User: What is the target?

Reply: It is a YchJ-like middle NTF2-like domain-containing protein from Campylobacterota, and the sequence may cover just one domain. The site in question spans strands, helices and loops, mixing acidic side chains with aromatic and aliphatic ones.

User: The binder is an antibody Fv, and these are the sequences.

Target: MNPEELMRSRYEAFVKEDWNYLAKTSIHQTVEDLSHPTSIEWLKLDVIDVIEDSVEFKAYYRENGKINVLHEKSKFVKIDNIWKYLDGELFNTKIERNESCPCGSGKKFKKCCG

Starting binder: VH: QVQLVQSGAEVKKPGSSVKVSCKASGGNSLIPYISWVRQAPGQGLEWMGSIFIRKGKTNYAQKFQGRVTITADESTSTAYMELSSLRSEDTAVYYCARRQGSRFDHWGQGTLVTVSS VL: DIQMTQSPSSVSASVGDRVTITCRASQGIILSLNWYQQKPGKAPKLLIYAAFLLKSGVPSRFSGSGSGTDFTLTISSLQPEDFATYYCQQYYGTWTFGQGTKVEIK

Predicted starting complex, target first:
């Protein structure tokens, strides 16, 4: 499993709230730190860039009726021939008013969920 | 555009307690950790503890266990650090910082606490 | 706790010089190390995370290297604005900082 495959599997684990999988596949994350009550609906995942041991992505979600984006450049490390999530840089990214709405309606963000 | 705003400077006597506030605004609230780091005059940085605001779960450095209490009010996005049984060596600038994954990427302006008799 | 030992305690250098700061962990921490810059009267600023990843907006003259127990921060061509104290910080166990390295411009 390479870094991109691992990142995508971890995204699915977030969707399913599989905190044990997330902790097991990371160097530093614990179930206690990861688990939380949530009304988050994950909408889509866009992989922006993949470089050897890093993956940059945008994960769009709805919380309390508002759509936001989690934009992260994740770093991975191989321990005992197994890739694990190490850390990530978050960007303060805004969803542009005129881009396609992340909900999949086909409308511009400002005319749909914006 | 994460902003962390701390309460003002304090002058305290030995044996008393101090409570410093840190109000967070802006940024991504998905992982709302606030950590406390202090710096004595002319000295380095020392991590004191952290709180996960949404759950109220705390983690303290062993050195401060029993003297530090970190709390949070999720409704106001404010964390608090209370240090009791103050000594002169507790004179320091106390910072709050947002933990992003493994790193402290946004810091408050610092709160000077002076402990003198 | 994991102890972090920085060297040197201070360095005096000229603009354009290459400056190297080292950080040694008391046990292996893999790549679990950050570097911060702090100017007098200001909060620390993150430069490097995961030992070698440059934070967005940090000049490329800063670089990090190392793994395990021995780590290095390098400033390839020192600039006047790089006068500051630099701290390493491990996050493998709890969170501990090195004691700092003061960089002074001659």
């Amino acid at each position: 499993m390479n870094p991109e495959e691992l990142m995508r599997s971890r995204y699915e684990a977030f969707v399913k709230e599989d905190w044990n999988y997330l902790a097991k596949t990371s160097i530093h994350q614990t179930v206690e730190d990861l688990s939380h009550p949530t009304s988050i609906e994950w909408l889509k995942l866009d992989v922006i860039d993949v470089i050897e041991d890093s993956v940059e992505f945008k994960a769009y979600y709805r919380e309390n009726g508002k759509i936001n984006v989690l934009h992260e450049k994740s770093k991975f490390v191989k321990i005992d021939n197994i890739w694990k999530y190490l850390d990530g840089e978050l960007f303060n990214t805004k969803i542009e008013r005129n881009e396609s709405c992340p909900c999949g309606s086909g409308k511009k963000f400002k005319k749909c969920c914006g | 555009q994460v902003q962390l705003v701390q309460s003002g400077a304090e002058v305290k006597k030995p044996g008393s307690s101090v409570k410093v506030s840190c109000k967070a605004s802006g940024g991504n609230s998905l992982i709302p950790y606030i950590s406390w780091v202090r710096q004595a005059p002319g000295q380095g940085l020392e991590w004191m503890g952290s709180i996960f605001i949404r759950k109220g779960k705390t983690n303290y450095a062993q050195k401060f266990q029993g003297r530090v209490t970190i709390t949070a009010d999720e409704s106001t996005s404010t964390a608090y650090m209370e240090l009791s049984s103050l000594r002169s060596e507790d004179t320091a600038v106390y910072y709050c910082a947002r933990r992003q994954g493994s790193r402290f990427d946004h810091w408050g302006q610092g709160t000077l606490v002076t402990v003198s008799s | 706790d994991i102890q972090m030992t920085q060297s040197p305690s201070s360095v005096s250098a000229s603009v354009g010089d290459r400056v190297t700061i080292t950080c040694r962990a008391s046990q292996g921490i893999i790549l679990s190390l950050n570097w911060y810059q702090q100017k007098p009267g200001k909060a620390p600023k993150l430069l490097i995370y995961a030992a070698f990843l440059l934070k967005s907006g940090v000049p490329s003259r800063f670089s990090g290297s190392g793994s395990g127990t021995d780590f290095t921060l390098t400033i390839s061509s020192l600039q006047p604005e790089d006068f500051a104290t630099y701290y390493c910080q491990q996050y493998y166990g709890t969170w501990t900082f090195g004691q700092g390295t003061k960089v002074e411009i001659k």

How should I read the results?

Reply: All structures and binding effects here are computed, and none has been tested by experiment. Numbering is sequential along each chain. H: marks the heavy chain, L: the light chain, and unprefixed residues belong to the target. The starting Fv is the running best at the outset, but it has no reliable placement on the target.

User: What happens with histidine in place of H:Arg99 and lysine in place of framework residue L:Tyr49?

Reply: Neither original residue has known contacts. Predicted binding is reduced, and with the placement still uncertain, there is no structural explanation.

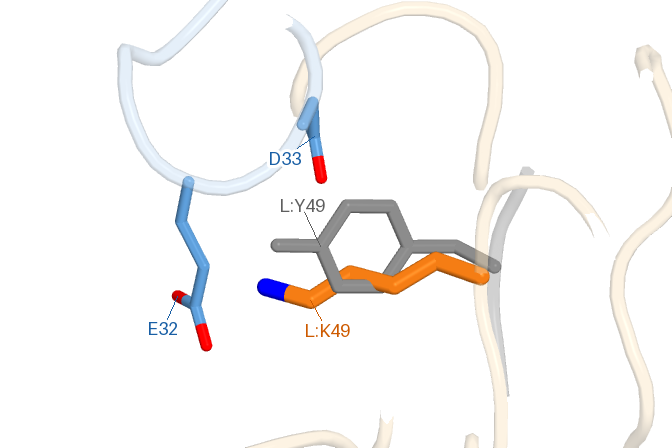
Lysine in place of L:Tyr49 near Glu32 and Asp33, with the old binder overlaid on the new pose, the old side chain gray, the new one orange and target residues blue. Here and below, any dashes link polar atoms that lie close in one sampled model; the text goes by what most predictions agree on, which may be fewer bonds.

User: And leucine in place of H:Lys57, asparagine in place of H:Gln100 and glutamate in place of L:Tyr91?

Reply: These lie in CDR-H2, CDR-H3 and CDR-L3, with no assignable partners. The design is predicted to bind more weakly and remains unplaced.

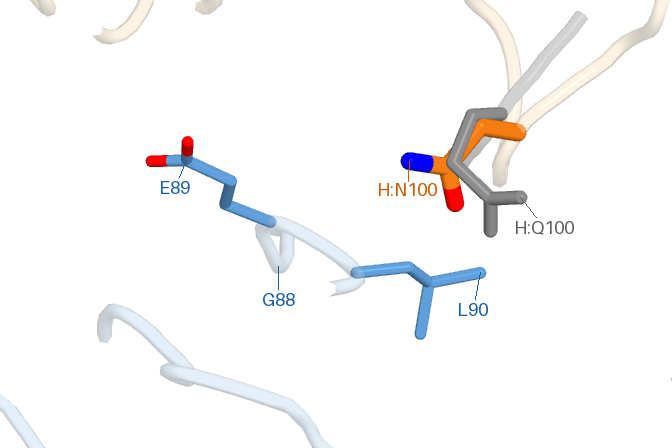
Asparagine in place of H:Gln100, with Gly88, Glu89 and Leu90.

User: What about glutamate in place of H:Gln100 and asparagine in place of H:Ser102?

Reply: Both are CDR-H3 residues without defined contacts. Predicted binding is reduced. Added negative charge might suit an acidic site poorly, but no dependable pose supports that guess.

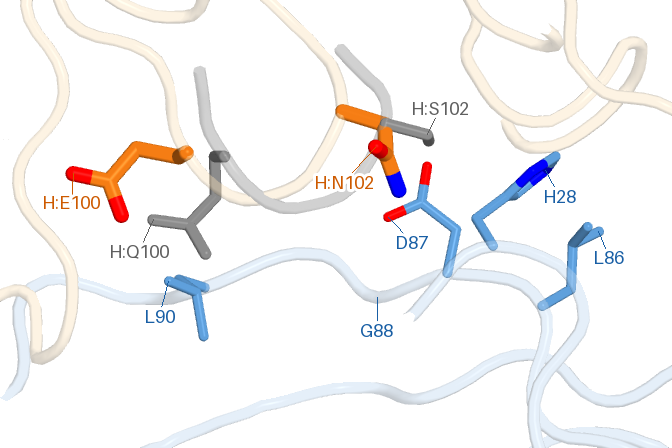
Glutamate in place of H:Gln100 and asparagine in place of H:Ser102, with His28, Asp87 and Leu90.

User: In CDR-H1, how about tyrosine in place of H:Asn28 and asparagine in place of H:Leu30?

Reply: What the originals touch is unknown. This pair is predicted to bind more weakly, and its position is too uncertain to say why.

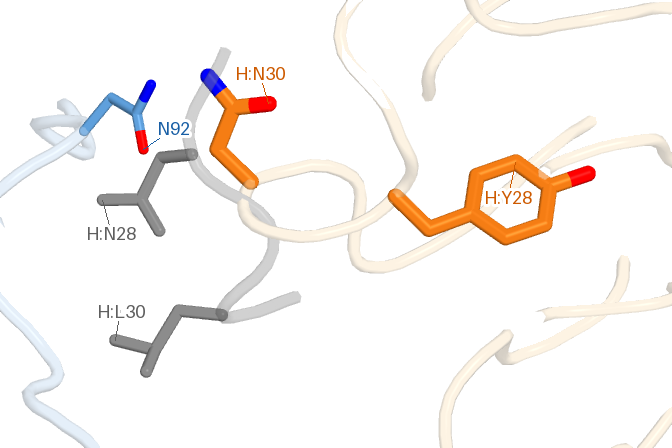
Tyrosine in place of H:Asn28 and asparagine in place of H:Leu30 near Asn92, with the old binder overlaid on the new pose.

User: Suppose we put isoleucine in place of H:Lys55 and aspartate in place of H:Gln100?

Reply: Neither has an established partner. Predicted binding is reduced. The pair lowers the binder's net charge, but yields no trustworthy contacts to interpret.

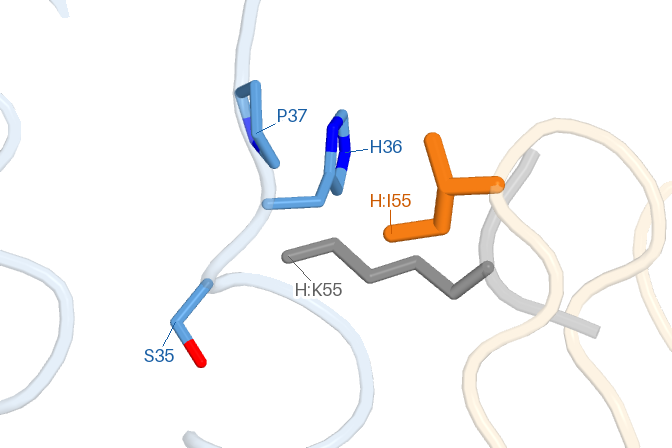
Isoleucine in place of H:Lys55, with Ser35, His36 and Pro37.

User: On the light chain, what about arginine in place of L:Leu31 and methionine in place of L:Tyr91?

Reply: These CDR-L1 and CDR-L3 residues also lack assigned contacts. Predicted binding is essentially unchanged and the pose stays unresolved, so the start remains the running best.

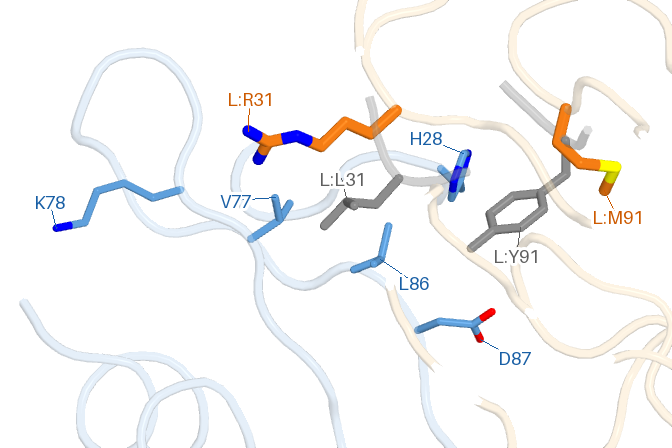
Arginine in place of L:Leu31 and methionine in place of L:Tyr91, with His28, Val77, Leu86 and Asp87.

User: And leucine in place of L:Ile30 with arginine in place of L:Ser32?

Reply: Both sit in CDR-L1, their partners unknown. The Fv is predicted to bind more weakly, with no settled placement to account for it.

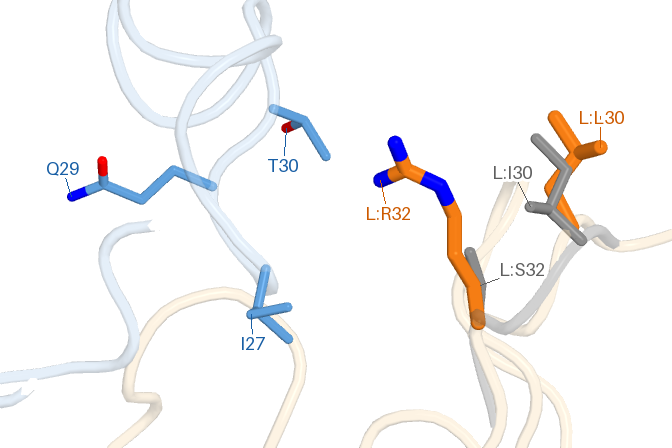
Leucine in place of L:Ile30 and arginine in place of L:Ser32 near Ile27, Gln29 and Thr30, with the old binder overlaid on the new pose.

User: What does tyrosine in place of H:Lys55 do?

Reply: This CDR-H2 lysine has no known contacts. Predicted binding is improved, and the design becomes the running best. The Fv now takes a defined position, with the tyrosine lying against His36 and Pro37 and hydrogen bonding to the Pro37 backbone. A broad ring probably fits these cyclic residues better than a flexible, charged chain.

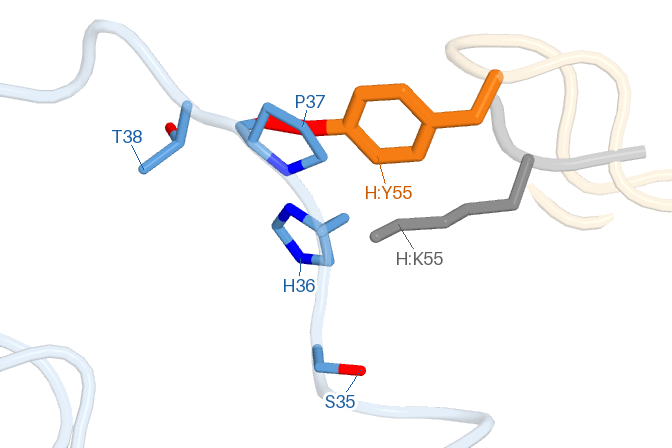
Tyrosine in place of H:Lys55, with Ser35, His36, Pro37 and Thr38.

User: Next, lysine in place of H:Arg103 and tyrosine in place of L:Leu31?

Reply: The arginine forms a salt bridge with Asp87 and a hydrogen bond to the Gly88 backbone, while the leucine rests on Val77 and Leu86. The design is predicted to bind more tightly, so both substitutions carry forward. Lysine keeps the arginine's interactions, and tyrosine retains Leu86. Elsewhere, H:Ile31 meets Leu90, L:Phe52 meets Leu86 and H:Arg99 pairs with Asp33. The benefit may come from this wider settling.

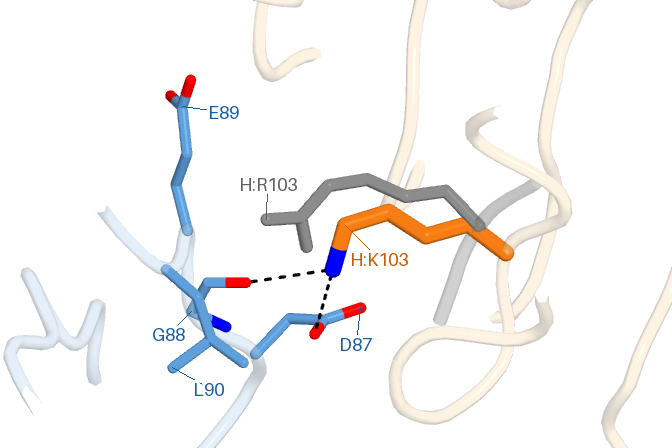
Lysine in place of H:Arg103, with Asp87, Gly88, Glu89 and Leu90.

User: How about glutamine in place of H:Tyr33, leucine in place of L:Ile30 and arginine in place of L:Tyr49?

Reply: H:Tyr33 grazes Asp33, L:Ile30 grazes Ile27, and L:Tyr49 lies against Asp87. Predicted binding is reduced. Arginine adds a salt bridge to Asp87 and leucine sits closer to Ile27, but glutamine has no lasting contact. H:Leu30 also loses Leu70, H:Ile31 loses Leu90, and H:Gln100 loses its hydrogen bond to the Gly88 backbone. Those heavy-chain losses plausibly outweigh the gains.

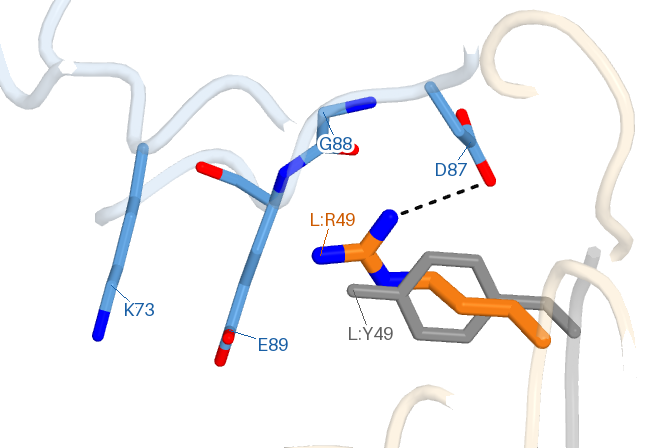
Arginine in place of L:Tyr49, with Lys73, Asp87, Gly88 and Glu89.

User: What about valine in place of H:Ser29 and serine in place of H:Lys57?

Reply: H:Ser29 skims Tyr61 and Glu63, and H:Lys57 hydrogen bonds to the Glu32 backbone. The result is predicted to bind more weakly. Valine stays just as peripheral, and the new serine only brushes His36. Although H:Tyr33 gains a hydrogen bond to the Asp33 backbone, losing the lysine's reach and charge is the likely cost.

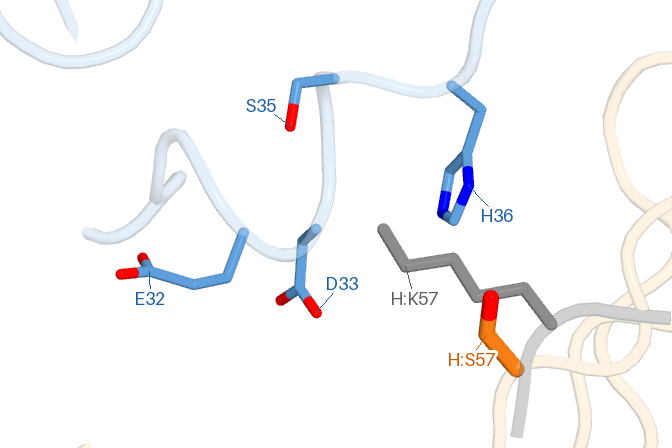
Serine in place of H:Lys57, with Glu32, Asp33, Ser35 and His36.

User: Now phenylalanine in place of H:Ile31, isoleucine in place of H:Tyr55 and tyrosine in place of H:Gly101?

Reply: H:Ile31 contacts Leu90, H:Tyr55 holds His36 and Pro37, and H:Gly101 has no regular partner. Predicted binding is improved, making this the running best. H:Tyr101 hydrogen bonds to Glu72 and nestles against Glu72, Gly88 and Leu90. Phenylalanine finds no stable contact, isoleucine only grazes His36 and Pro37, and the H:Arg99 salt bridge and H:Gln100 hydrogen bond disappear. The new tyrosine plausibly compensates by covering surface that glycine leaves bare, though this design does not isolate it.

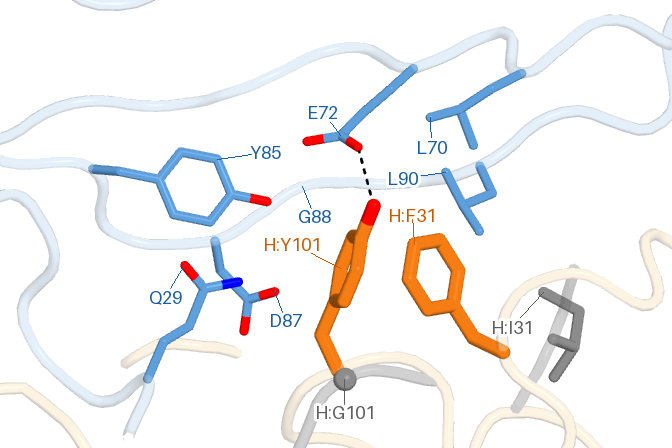
Tyrosine in place of H:Gly101 and phenylalanine in place of H:Ile31, with Leu70, Glu72, Gly88 and Leu90.

User: And isoleucine in place of L:Leu54 with glutamate in place of L:Tyr91?

Reply: The leucine, in CDR-L2, brushes Glu89, and the tyrosine leans on His28. Predicted binding is reduced. Neither replacement keeps a contact, though H:Arg99 regains Asp33. Trading the ring at His28 for an acid on this acidic surface may be responsible.

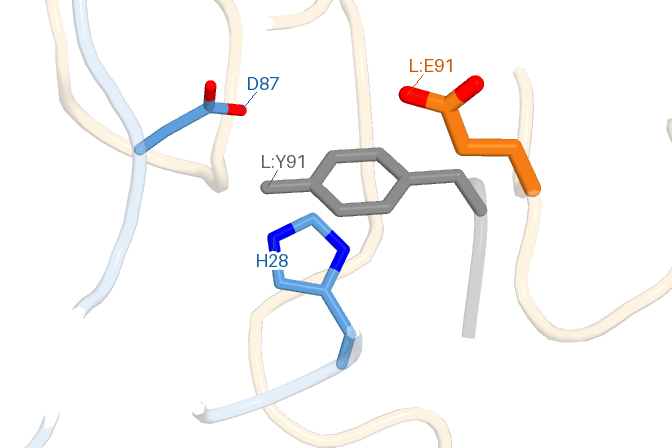
Glutamate in place of L:Tyr91, with His28 and Asp87.

User: What about lysine in place of H:Tyr33 and leucine in place of H:Phe52?

Reply: The tyrosine is at the edge of Asp33, and the phenylalanine rests against His36. Predicted binding is about the same, so neither is kept. Lysine and H:Arg99 both form salt bridges with Asp33, while leucine leaves His36 and merely skims Ser35. Better charge pairing may offset the lost ring contact.

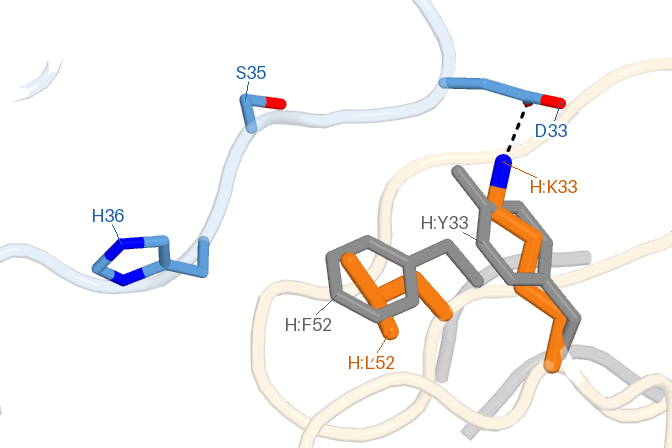
Lysine in place of H:Tyr33 and leucine in place of H:Phe52, with Asp33, Ser35 and His36.

User: How about alanine in place of H:Tyr33, aspartate in place of H:Gln100 and asparagine in place of H:Ser102?

Reply: Beforehand, the tyrosine grazes Asp33, the glutamine contacts Leu90 and the serine hydrogen bonds to Asp87. Predicted binding is effectively unchanged, and the running best stands. Alanine loses touch, aspartate keeps Leu90, and asparagine only brushes His28 and Asp87. A new contact between H:Phe31 and Leu34 may balance the missing hydrogen bond.

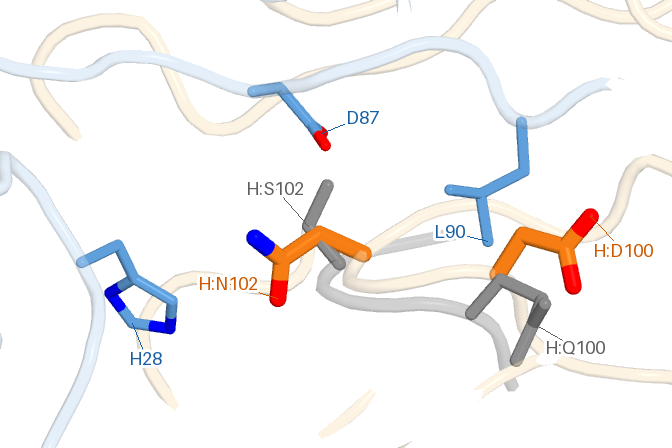
Aspartate in place of H:Gln100 and asparagine in place of H:Ser102, with His28, Asp87 and Leu90.

User: And arginine in place of H:Pro32 with glycine in place of L:Ser32?

Reply: The proline has no consistent target contact, and the serine lightly meets His28. This design is predicted to bind more tightly and becomes the running best. The replacements are no more engaged than the originals. However, H:Arg99 pairs with Asp33, the L:Ile30 backbone hydrogen bonds to His28 and L:Tyr49 reaches Gly88, while H:Leu30 leaves Leu70. The effect seems indirect, perhaps through altered loop flexibility.

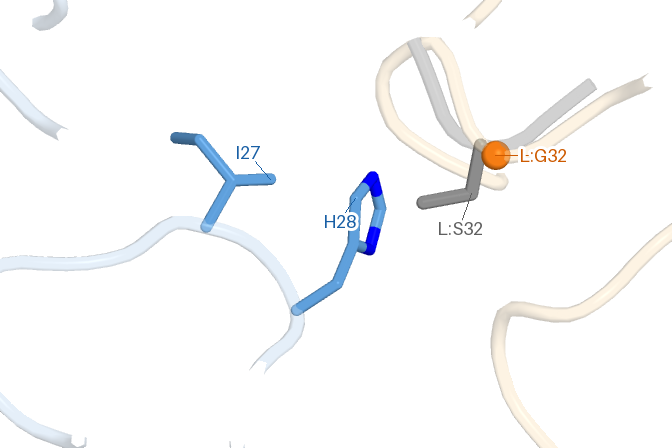
Glycine in place of L:Ser32, with Ile27 and His28.

User: What does alanine in place of H:Tyr101 do?

Reply: The tyrosine hydrogen bonds to Glu72 and covers Glu72, Gly88 and Leu90. Predicted binding is reduced. Alanine only grazes Asp87. As a lone substitution, it shows that the tyrosine contributes, probably through its ring, its hydroxyl or both.

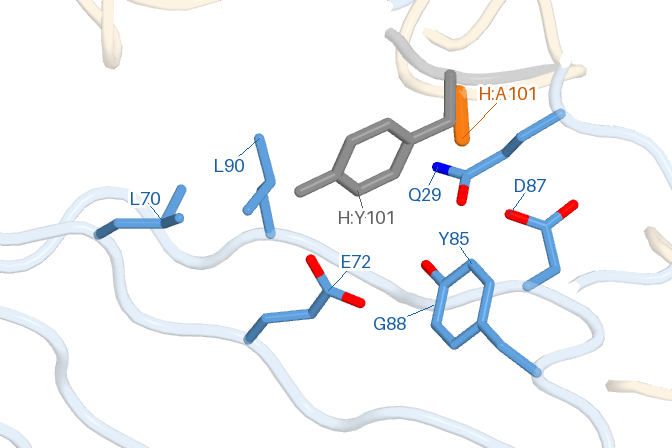
Alanine in place of H:Tyr101, with Glu72, Asp87, Gly88 and Leu90.

User: And isoleucine in place of L:Tyr92?

Reply: This CDR-L3 tyrosine sits against His28. Predicted binding is practically unchanged, and the tyrosine stays. Isoleucine keeps the contact, suggesting that nonpolar bulk is enough here.

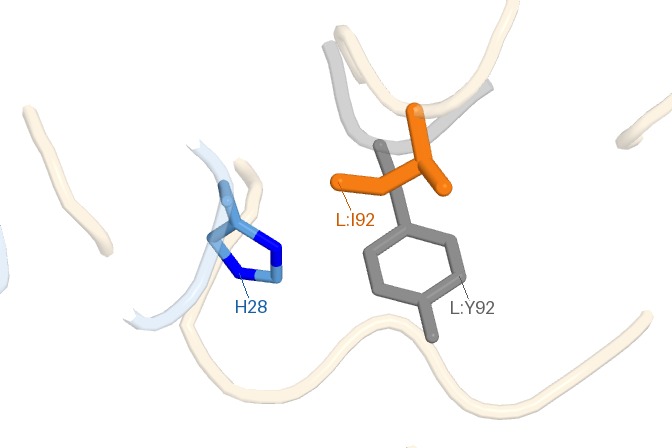
Isoleucine in place of L:Tyr92, with His28.

User: Which design is best overall?

Reply: It carries H:Phe31, H:Arg32, H:Ile55, H:Tyr101, H:Lys103, L:Tyr31 and L:Gly32. It is predicted to bind far more tightly than the start, with a confidently modeled interface.

Final binder: VH: QVQLVQSGAEVKKPGSSVKVSCKASGGNSLFRYISWVRQAPGQGLEWMGSIFIRIGKTNYAQKFQGRVTITADESTSTAYMELSSLRSEDTAVYYCARRQYSKFDHWGQGTLVTVSS VL: DIQMTQSPSSVSASVGDRVTITCRASQGIIYGLNWYQQKPGKAPKLLIYAAFLLKSGVPSRFSGSGSGTDFTLTISSLQPEDFATYYCQQYYGTWTFGQGTKVEIK

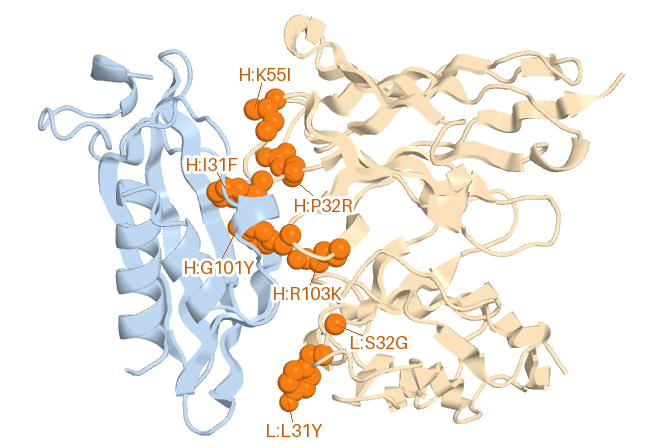
The final complex, with the target pale blue, the binder pale orange and side chains that differ from the start as orange spheres.

User: So what does this target want from a binder?

Reply: The predictions favor a large, hydrogen-bonding aromatic at H:101, facing Glu72, Gly88 and Leu90. Around it, the final model matches acids with positive side chains: H:Lys103 with Asp87, H:Arg99 with Asp33 and H:Arg54 with Glu63. H:Lys57 reaches the Glu32 backbone.

Nonpolar and aromatic residues supply much of the rest, though most are untested individually. H:Leu30 meets Ile40, Trp42 and Tyr61, H:Phe31 meets Phe14, and H:Phe52 and H:Ile55 cover His36 and Pro37. L:Tyr31 and L:Phe52 lie on Leu86, while L:Tyr91 and L:Tyr92 contact His28, with isoleucine tolerated at L:92.

The predictions argue against shrinking H:Tyr101. Less firmly, since other substitutions accompany them, they disfavor replacing H:Lys57 or putting an acid at L:91. They also suggest that an extra salt bridge brings little when packing is lost elsewhere.